Engineer: Our target is the BnaA07g37770D protein from Brassicaceae. The site for our minibinder spans strands, helices and loops.

Target sequence: MEERKEKRIIMFPLPFPGHFNPLVQLARIFHHRGFSITIIHTSFNFPDTTHYPNFAFRTIHHHNEGEEEEDPLSKPDASGMDLVTFIRQLREGYADPFRESLKAEVGGGERACCLVSDVVWGRTTEVAAEEVGIRRMVLTTSGVASFCAFAAYPLLRDKHYLPIQGNTKFTLL

Starting binder: SNLNLSGKVELHSYIPMNEEDKEELKEMLQILYEIIIDTQGDQMSEEEKQALKDNFQSLFDQVDS

Analyst: The binder pairs a short strand with target R136 and V138, and lays a helix against target F30, F35 and M137. All structures and effects here come from comparing computed models, not from measurement.

Engineer: Does L to P at binder position 29 cost us any binding?

Analyst: Yes, a great deal of predicted binding is lost. Binder L29 rests against target M137, while the proline candidate has no reliable placement. Proline lacks a backbone NH and probably disrupts the helix.

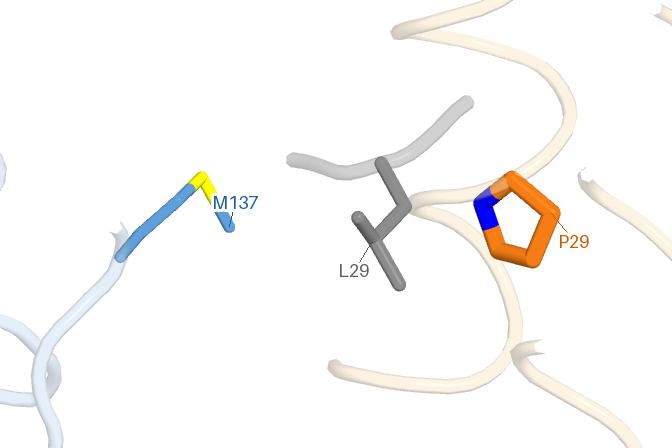
L to P at position 29 near target M137, with the old side chain gray, the new orange and the target blue. These views use one predicted model apiece and draw its polar contacts as dashes; a bond that most other predictions lack is treated as absent in the text.

Engineer: Where does S to I at position 13, with E to I at 24, land relative to the start?

Analyst: Far above it in the predictions, becoming the current lead. In the binder's loop, I13 settles against target R135, which serine only grazes. Helix position 24 gives up a salt bridge to target R111 but adds target F35 to its K7 and C113 contacts. Better nonpolar packing may explain the gain, though neither replacement is isolated.

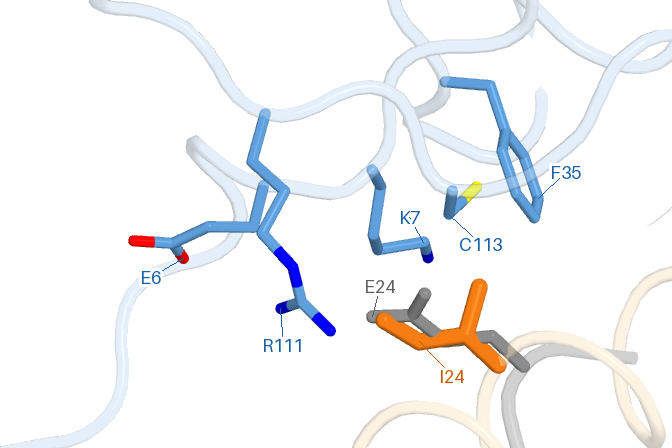
E to I at position 24, with target K7, F35, R111 and C113.

Engineer: True or false: with I to K at position 31, binding falls short of the current lead.

Analyst: True, it is predicted to bind far less well. Helix residue I31 lies against target F30 and R33, and with lysine no dependable complex emerges. A charge likely suits neither the aromatic ring nor the positive arginine.

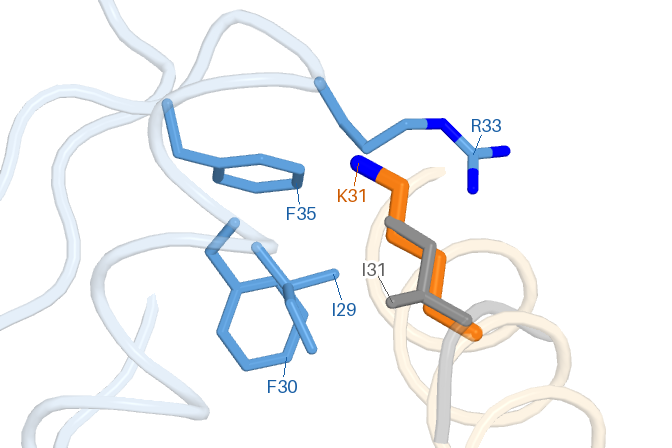
I to K at position 31, overlaid on the earlier pose near target F30 and R33.

Engineer: With H to W at position 12, would the binder hold on more firmly?

Analyst: No, far less firmly, by prediction. Strand residue H12 hydrogen-bonds backbone to backbone with target R136 and also leans on it. The tryptophan candidate cannot be placed with confidence, perhaps because the larger ring fits poorly there.

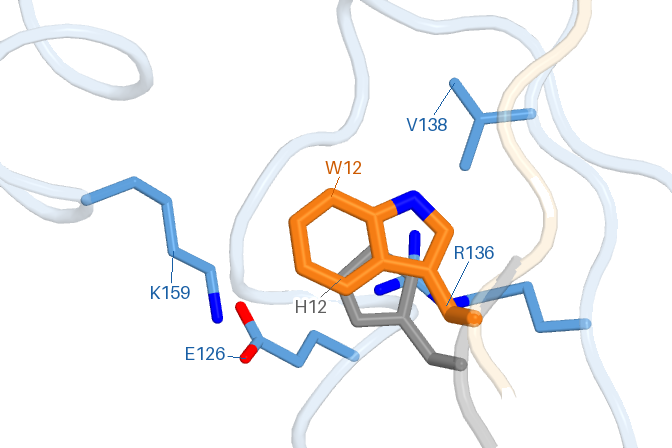
H to W at position 12, with target E126, R136 and V138.

Engineer: Assess whether H to M at position 12, with E to K at 27, damages binding.

Analyst: It does; modelled binding suffers badly, with no clear docking. Besides removing the histidine, this puts a positive charge where helix residue E27 forms a salt bridge with target K7. Either change could be responsible.

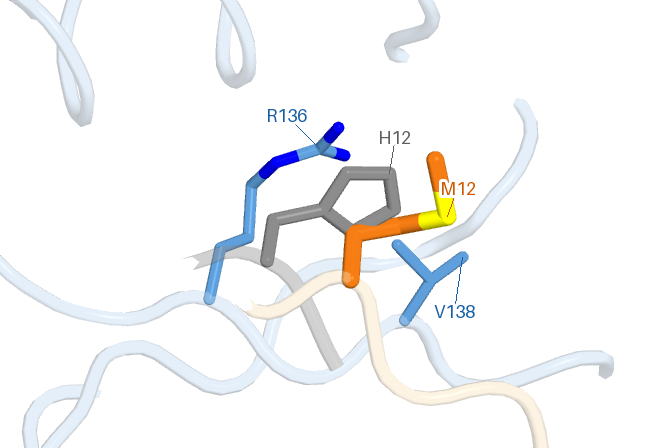
H to M at position 12, with target R136 and V138.

Engineer: Does I to G at position 15 bring stronger binding?

Analyst: No, predicted binding weakens sharply. Binder I15 covers target G133, and the glycine candidate finds no convincing position. Losing the side chain probably removes that contact and loosens the binder's loop.

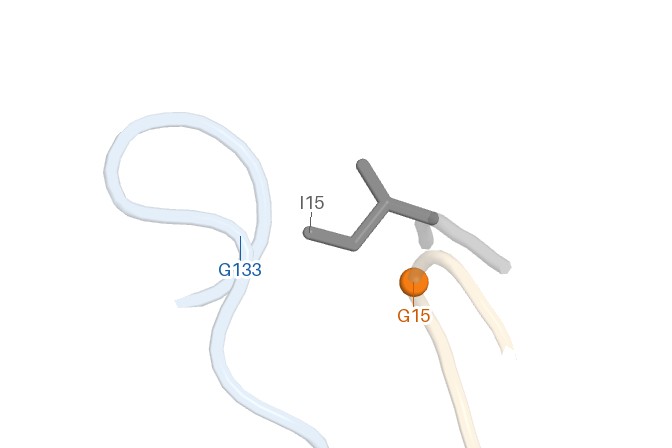
I to G at position 15, overlaid on the earlier pose near target G133.

Engineer: Does H to Q at position 12, with L to M at 25, cost us anything?

Analyst: Yes, the computed loss is large. Binder Q12 keeps its contacts with target R136 and adds a hydrogen bond, but helix position 25 loses target M137. The binder shifts, and its Y14 loses target I134 and a hydrogen bond to target R136. The two replacements' effects cannot be separated.

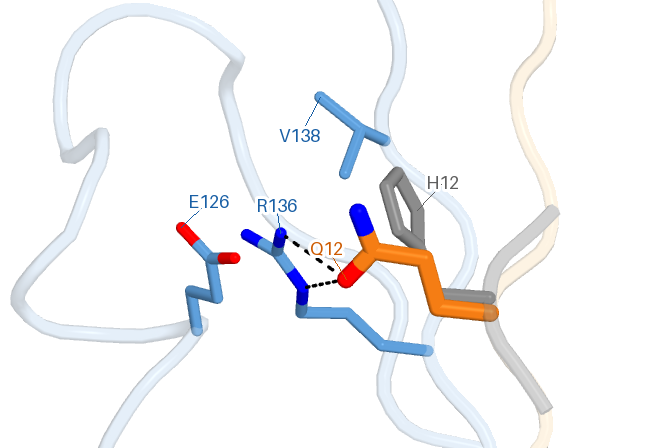
H to Q at position 12, with target E126, R136 and V138.

Engineer: Where does D to N at position 21, with I to T at 35, land?

Analyst: Far below the current lead in predicted binding, without a trustworthy pose. In the helix, D21 forms salt bridges with target R111 and R135, and I35 meets target I29. Losing the negative charge is a plausible cause, though threonine may contribute.

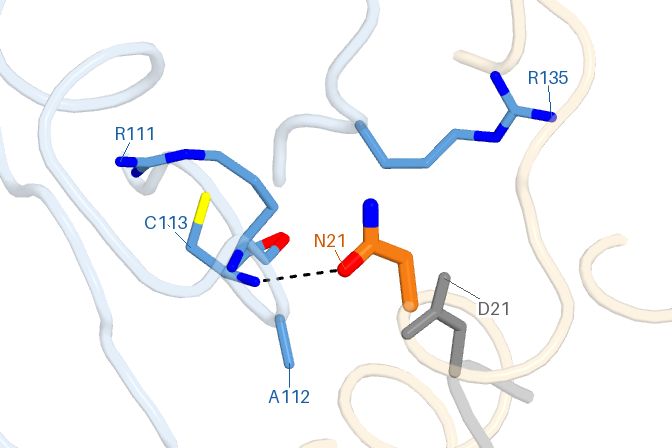
D to N at position 21, with target R111 and R135.

Engineer: True or false: D to E at position 21, with L to V at 32, leaves binding weaker.

Analyst: False; it is expected to bind better, and both replacements enter the current lead. Binder E21 bridges only to target R135, while V32, also in the helix, keeps target L26 but loses target F30 and M137. These thinner contacts do not explain the gain.

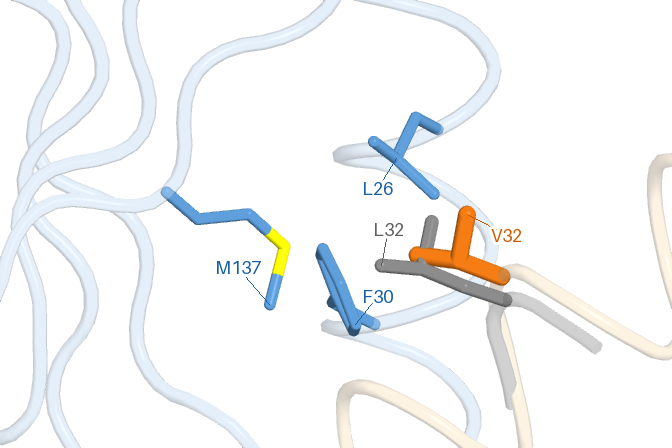
L to V at position 32, with target L26, F30 and M137.

Engineer: Would I to W at position 24 give a firmer hold?

Analyst: No, the modelled hold is much weaker. Tryptophan keeps target K7 and C113 and reaches target K5, but leaves target F35. It may be too bulky to sit where isoleucine does.

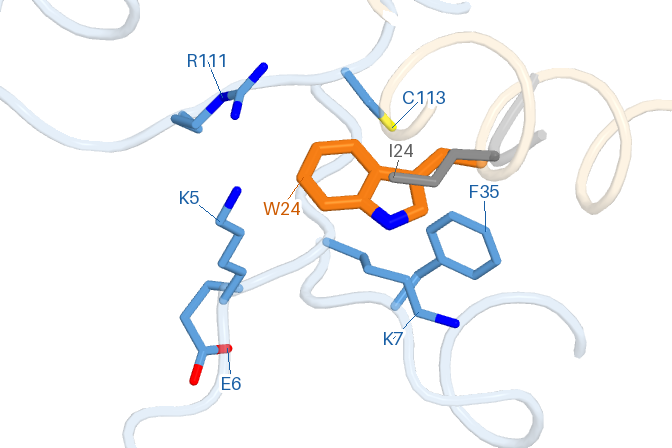
I to W at position 24, with target K5, K7, F35 and C113.

Engineer: Assess whether L to D at position 11 damages binding.

Analyst: It does, severely, in the prediction. Strand residue L11 nestles against target M137; aspartate makes no lasting contact, and the binder sits differently. A charge presumably cannot stand in for that nonpolar packing.

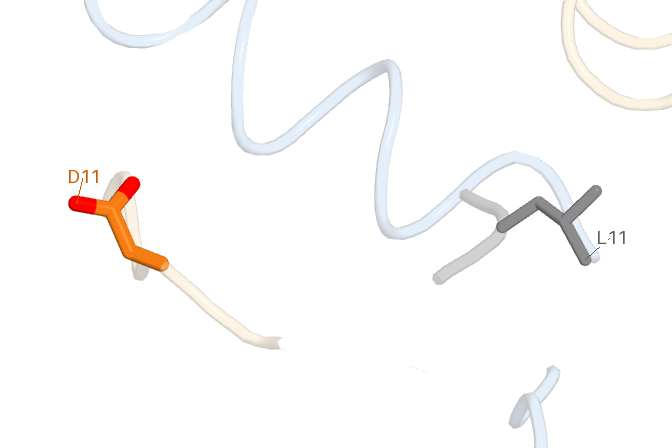
L to D at position 11, with the old binder overlaid on the new pose.

Engineer: Does L to D at position 11 strengthen binding when paired with M to Y at 28?

Analyst: No, computed binding drops steeply, and placement is uncertain. Helix residue M28 fits among target I9, F30, F35, C114 and M137. Tyrosine might crowd that pocket, but the aspartate is already very harmful alone.

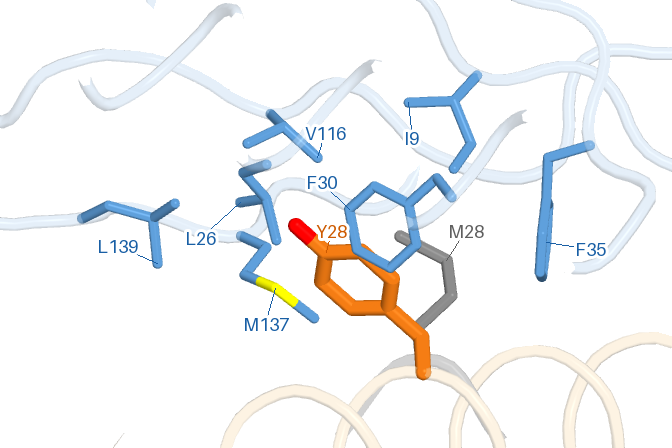
M to Y at position 28, overlaid on the earlier pose near target I9, F30, F35 and M137.

Engineer: Is there a cost to E to P at position 21, with I to E at 24?

Analyst: Yes, a heavy predicted one, with no reliable complex. Proline removes the charge that pairs with target R135 and may distort the helix, while glutamate replaces the isoleucine touching target F35. Both could matter.

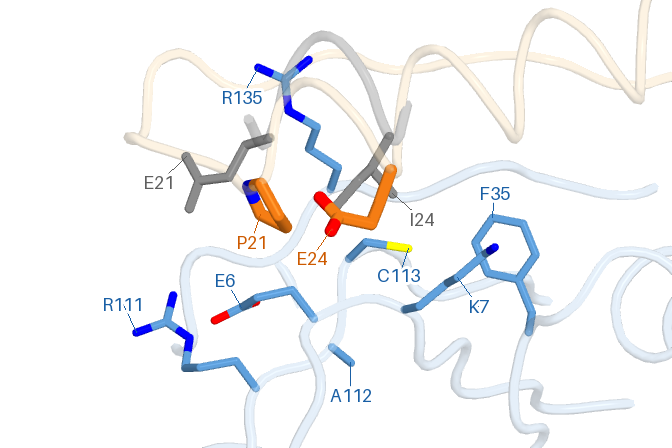
E to P at position 21 and I to E at 24, with target K7, F35, R111 and R135.

Engineer: Where does E to Q at position 10, with I to N at 24, land?

Analyst: Below the current lead, as modelled. Strand position 10 keeps its backbone bond to target V138. Binder N24 hydrogen-bonds to the backbone of target E6 but loses target F35, again suggesting that this packing matters, although the replacement is not isolated.

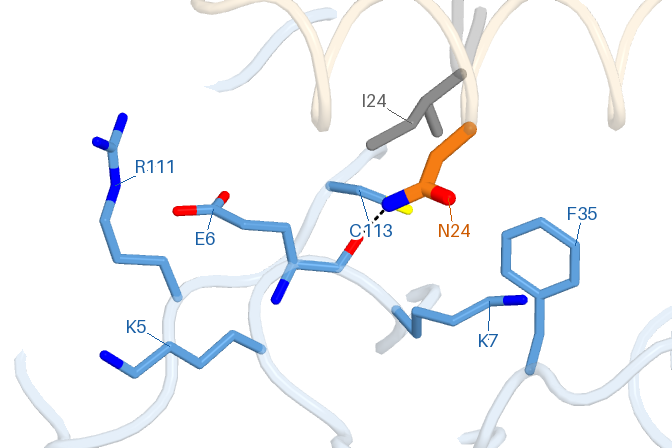
I to N at position 24, with target E6, K7, F35 and C113.

Engineer: True or false: with L to V at position 11, the binder no longer binds as well.

Analyst: True, predicted binding is far weaker. Valine only brushes target M137, the binder shifts, and its L25 leaves target R135. Being nonpolar seems insufficient without leucine's reach.

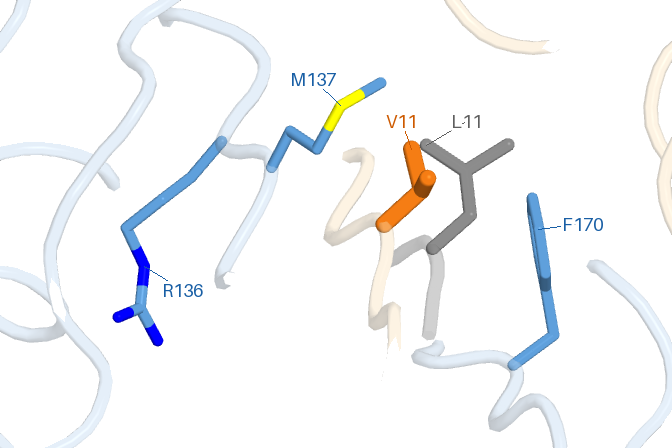
L to V at position 11 near target R136 and M137, with the old binder overlaid on the new pose.

Engineer: Would I to A at position 35 make the binder hold more firmly?

Analyst: Yes, a firmer hold is predicted, and this candidate becomes the current lead. Alanine only skims target I29, which isoleucine presses against. Meanwhile binder S1, L3 and N4 gain contacts with target Q25, L26 and S142, respectively, though binder K8 loses its backbone bond to target T140. The smaller residue may make room for the binder's N-terminus.

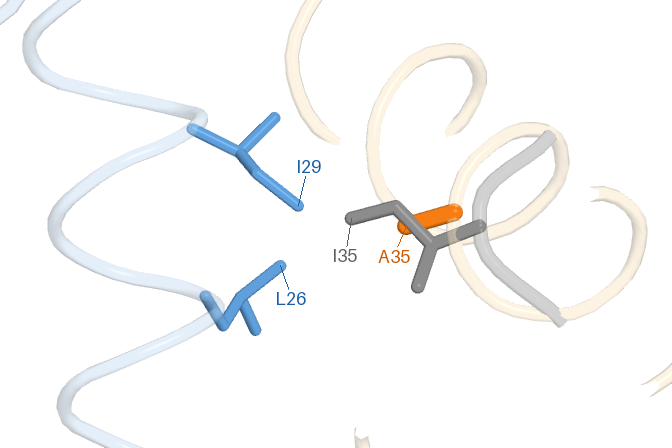
I to A at position 35, with target L26 and I29.

Engineer: Assess whether E to K at position 27, with V to L at 32, damages binding.

Analyst: It does; expected binding suffers. Position 27 loses its salt bridge to target K7. Binder V32 touches target L26 and F30 in the current lead, whereas leucine keeps only the former. Charge repulsion may contribute, but neither replacement appears alone.

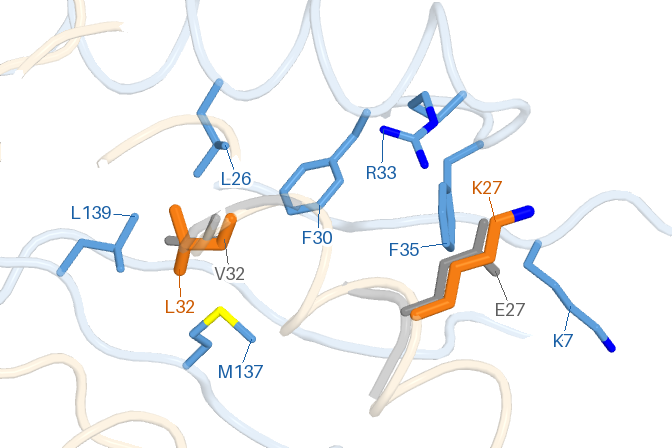
E to K at position 27 and V to L at 32, with target K7, L26, F30 and F35.

Engineer: Which candidate ranks highest overall?

Analyst: The one carrying I13, E21, I24, V32 and A35, predicted to bind far better than the start: SNLNLSGKVELHIYIPMNEEEKEILKEMLQIVYEAIIDTQGDQMSEEEKQALKDNFQSLFDQVDS

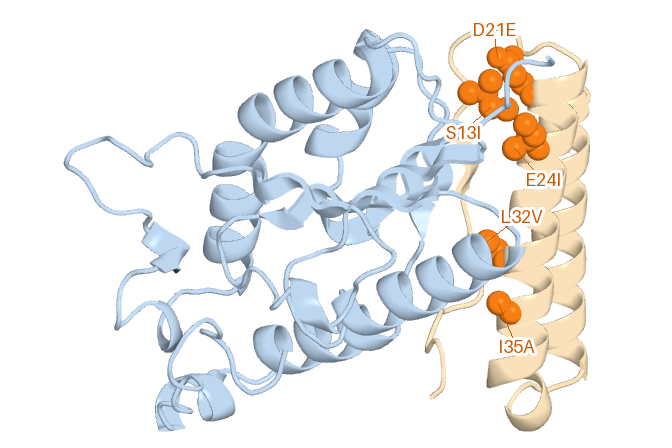
The final complex, with the target pale blue, the binder pale orange and side chains that differ from the start as orange spheres.

Engineer: What does this target want from a binder?

Analyst: The predictions favor a strand paired with target R136 and V138, with leucine at binder position 11 reaching target M137 and histidine at 12. In the following loop, they favor substantial side chains, with binder I13, Y14 and I15 against target R135, I134 and G133.

Along the binder's helix, they favor medium-sized nonpolar residues at 24, 28 and 31 around target F30 and F35, and a small residue at 35. Valine at 32 and acids at 21 and 27 are also favored, though only on evidence from paired replacements. They disfavor proline in the helix, aspartate or the shorter valine at 11, tryptophan at 12 or 24, glycine at 15 and lysine at 31.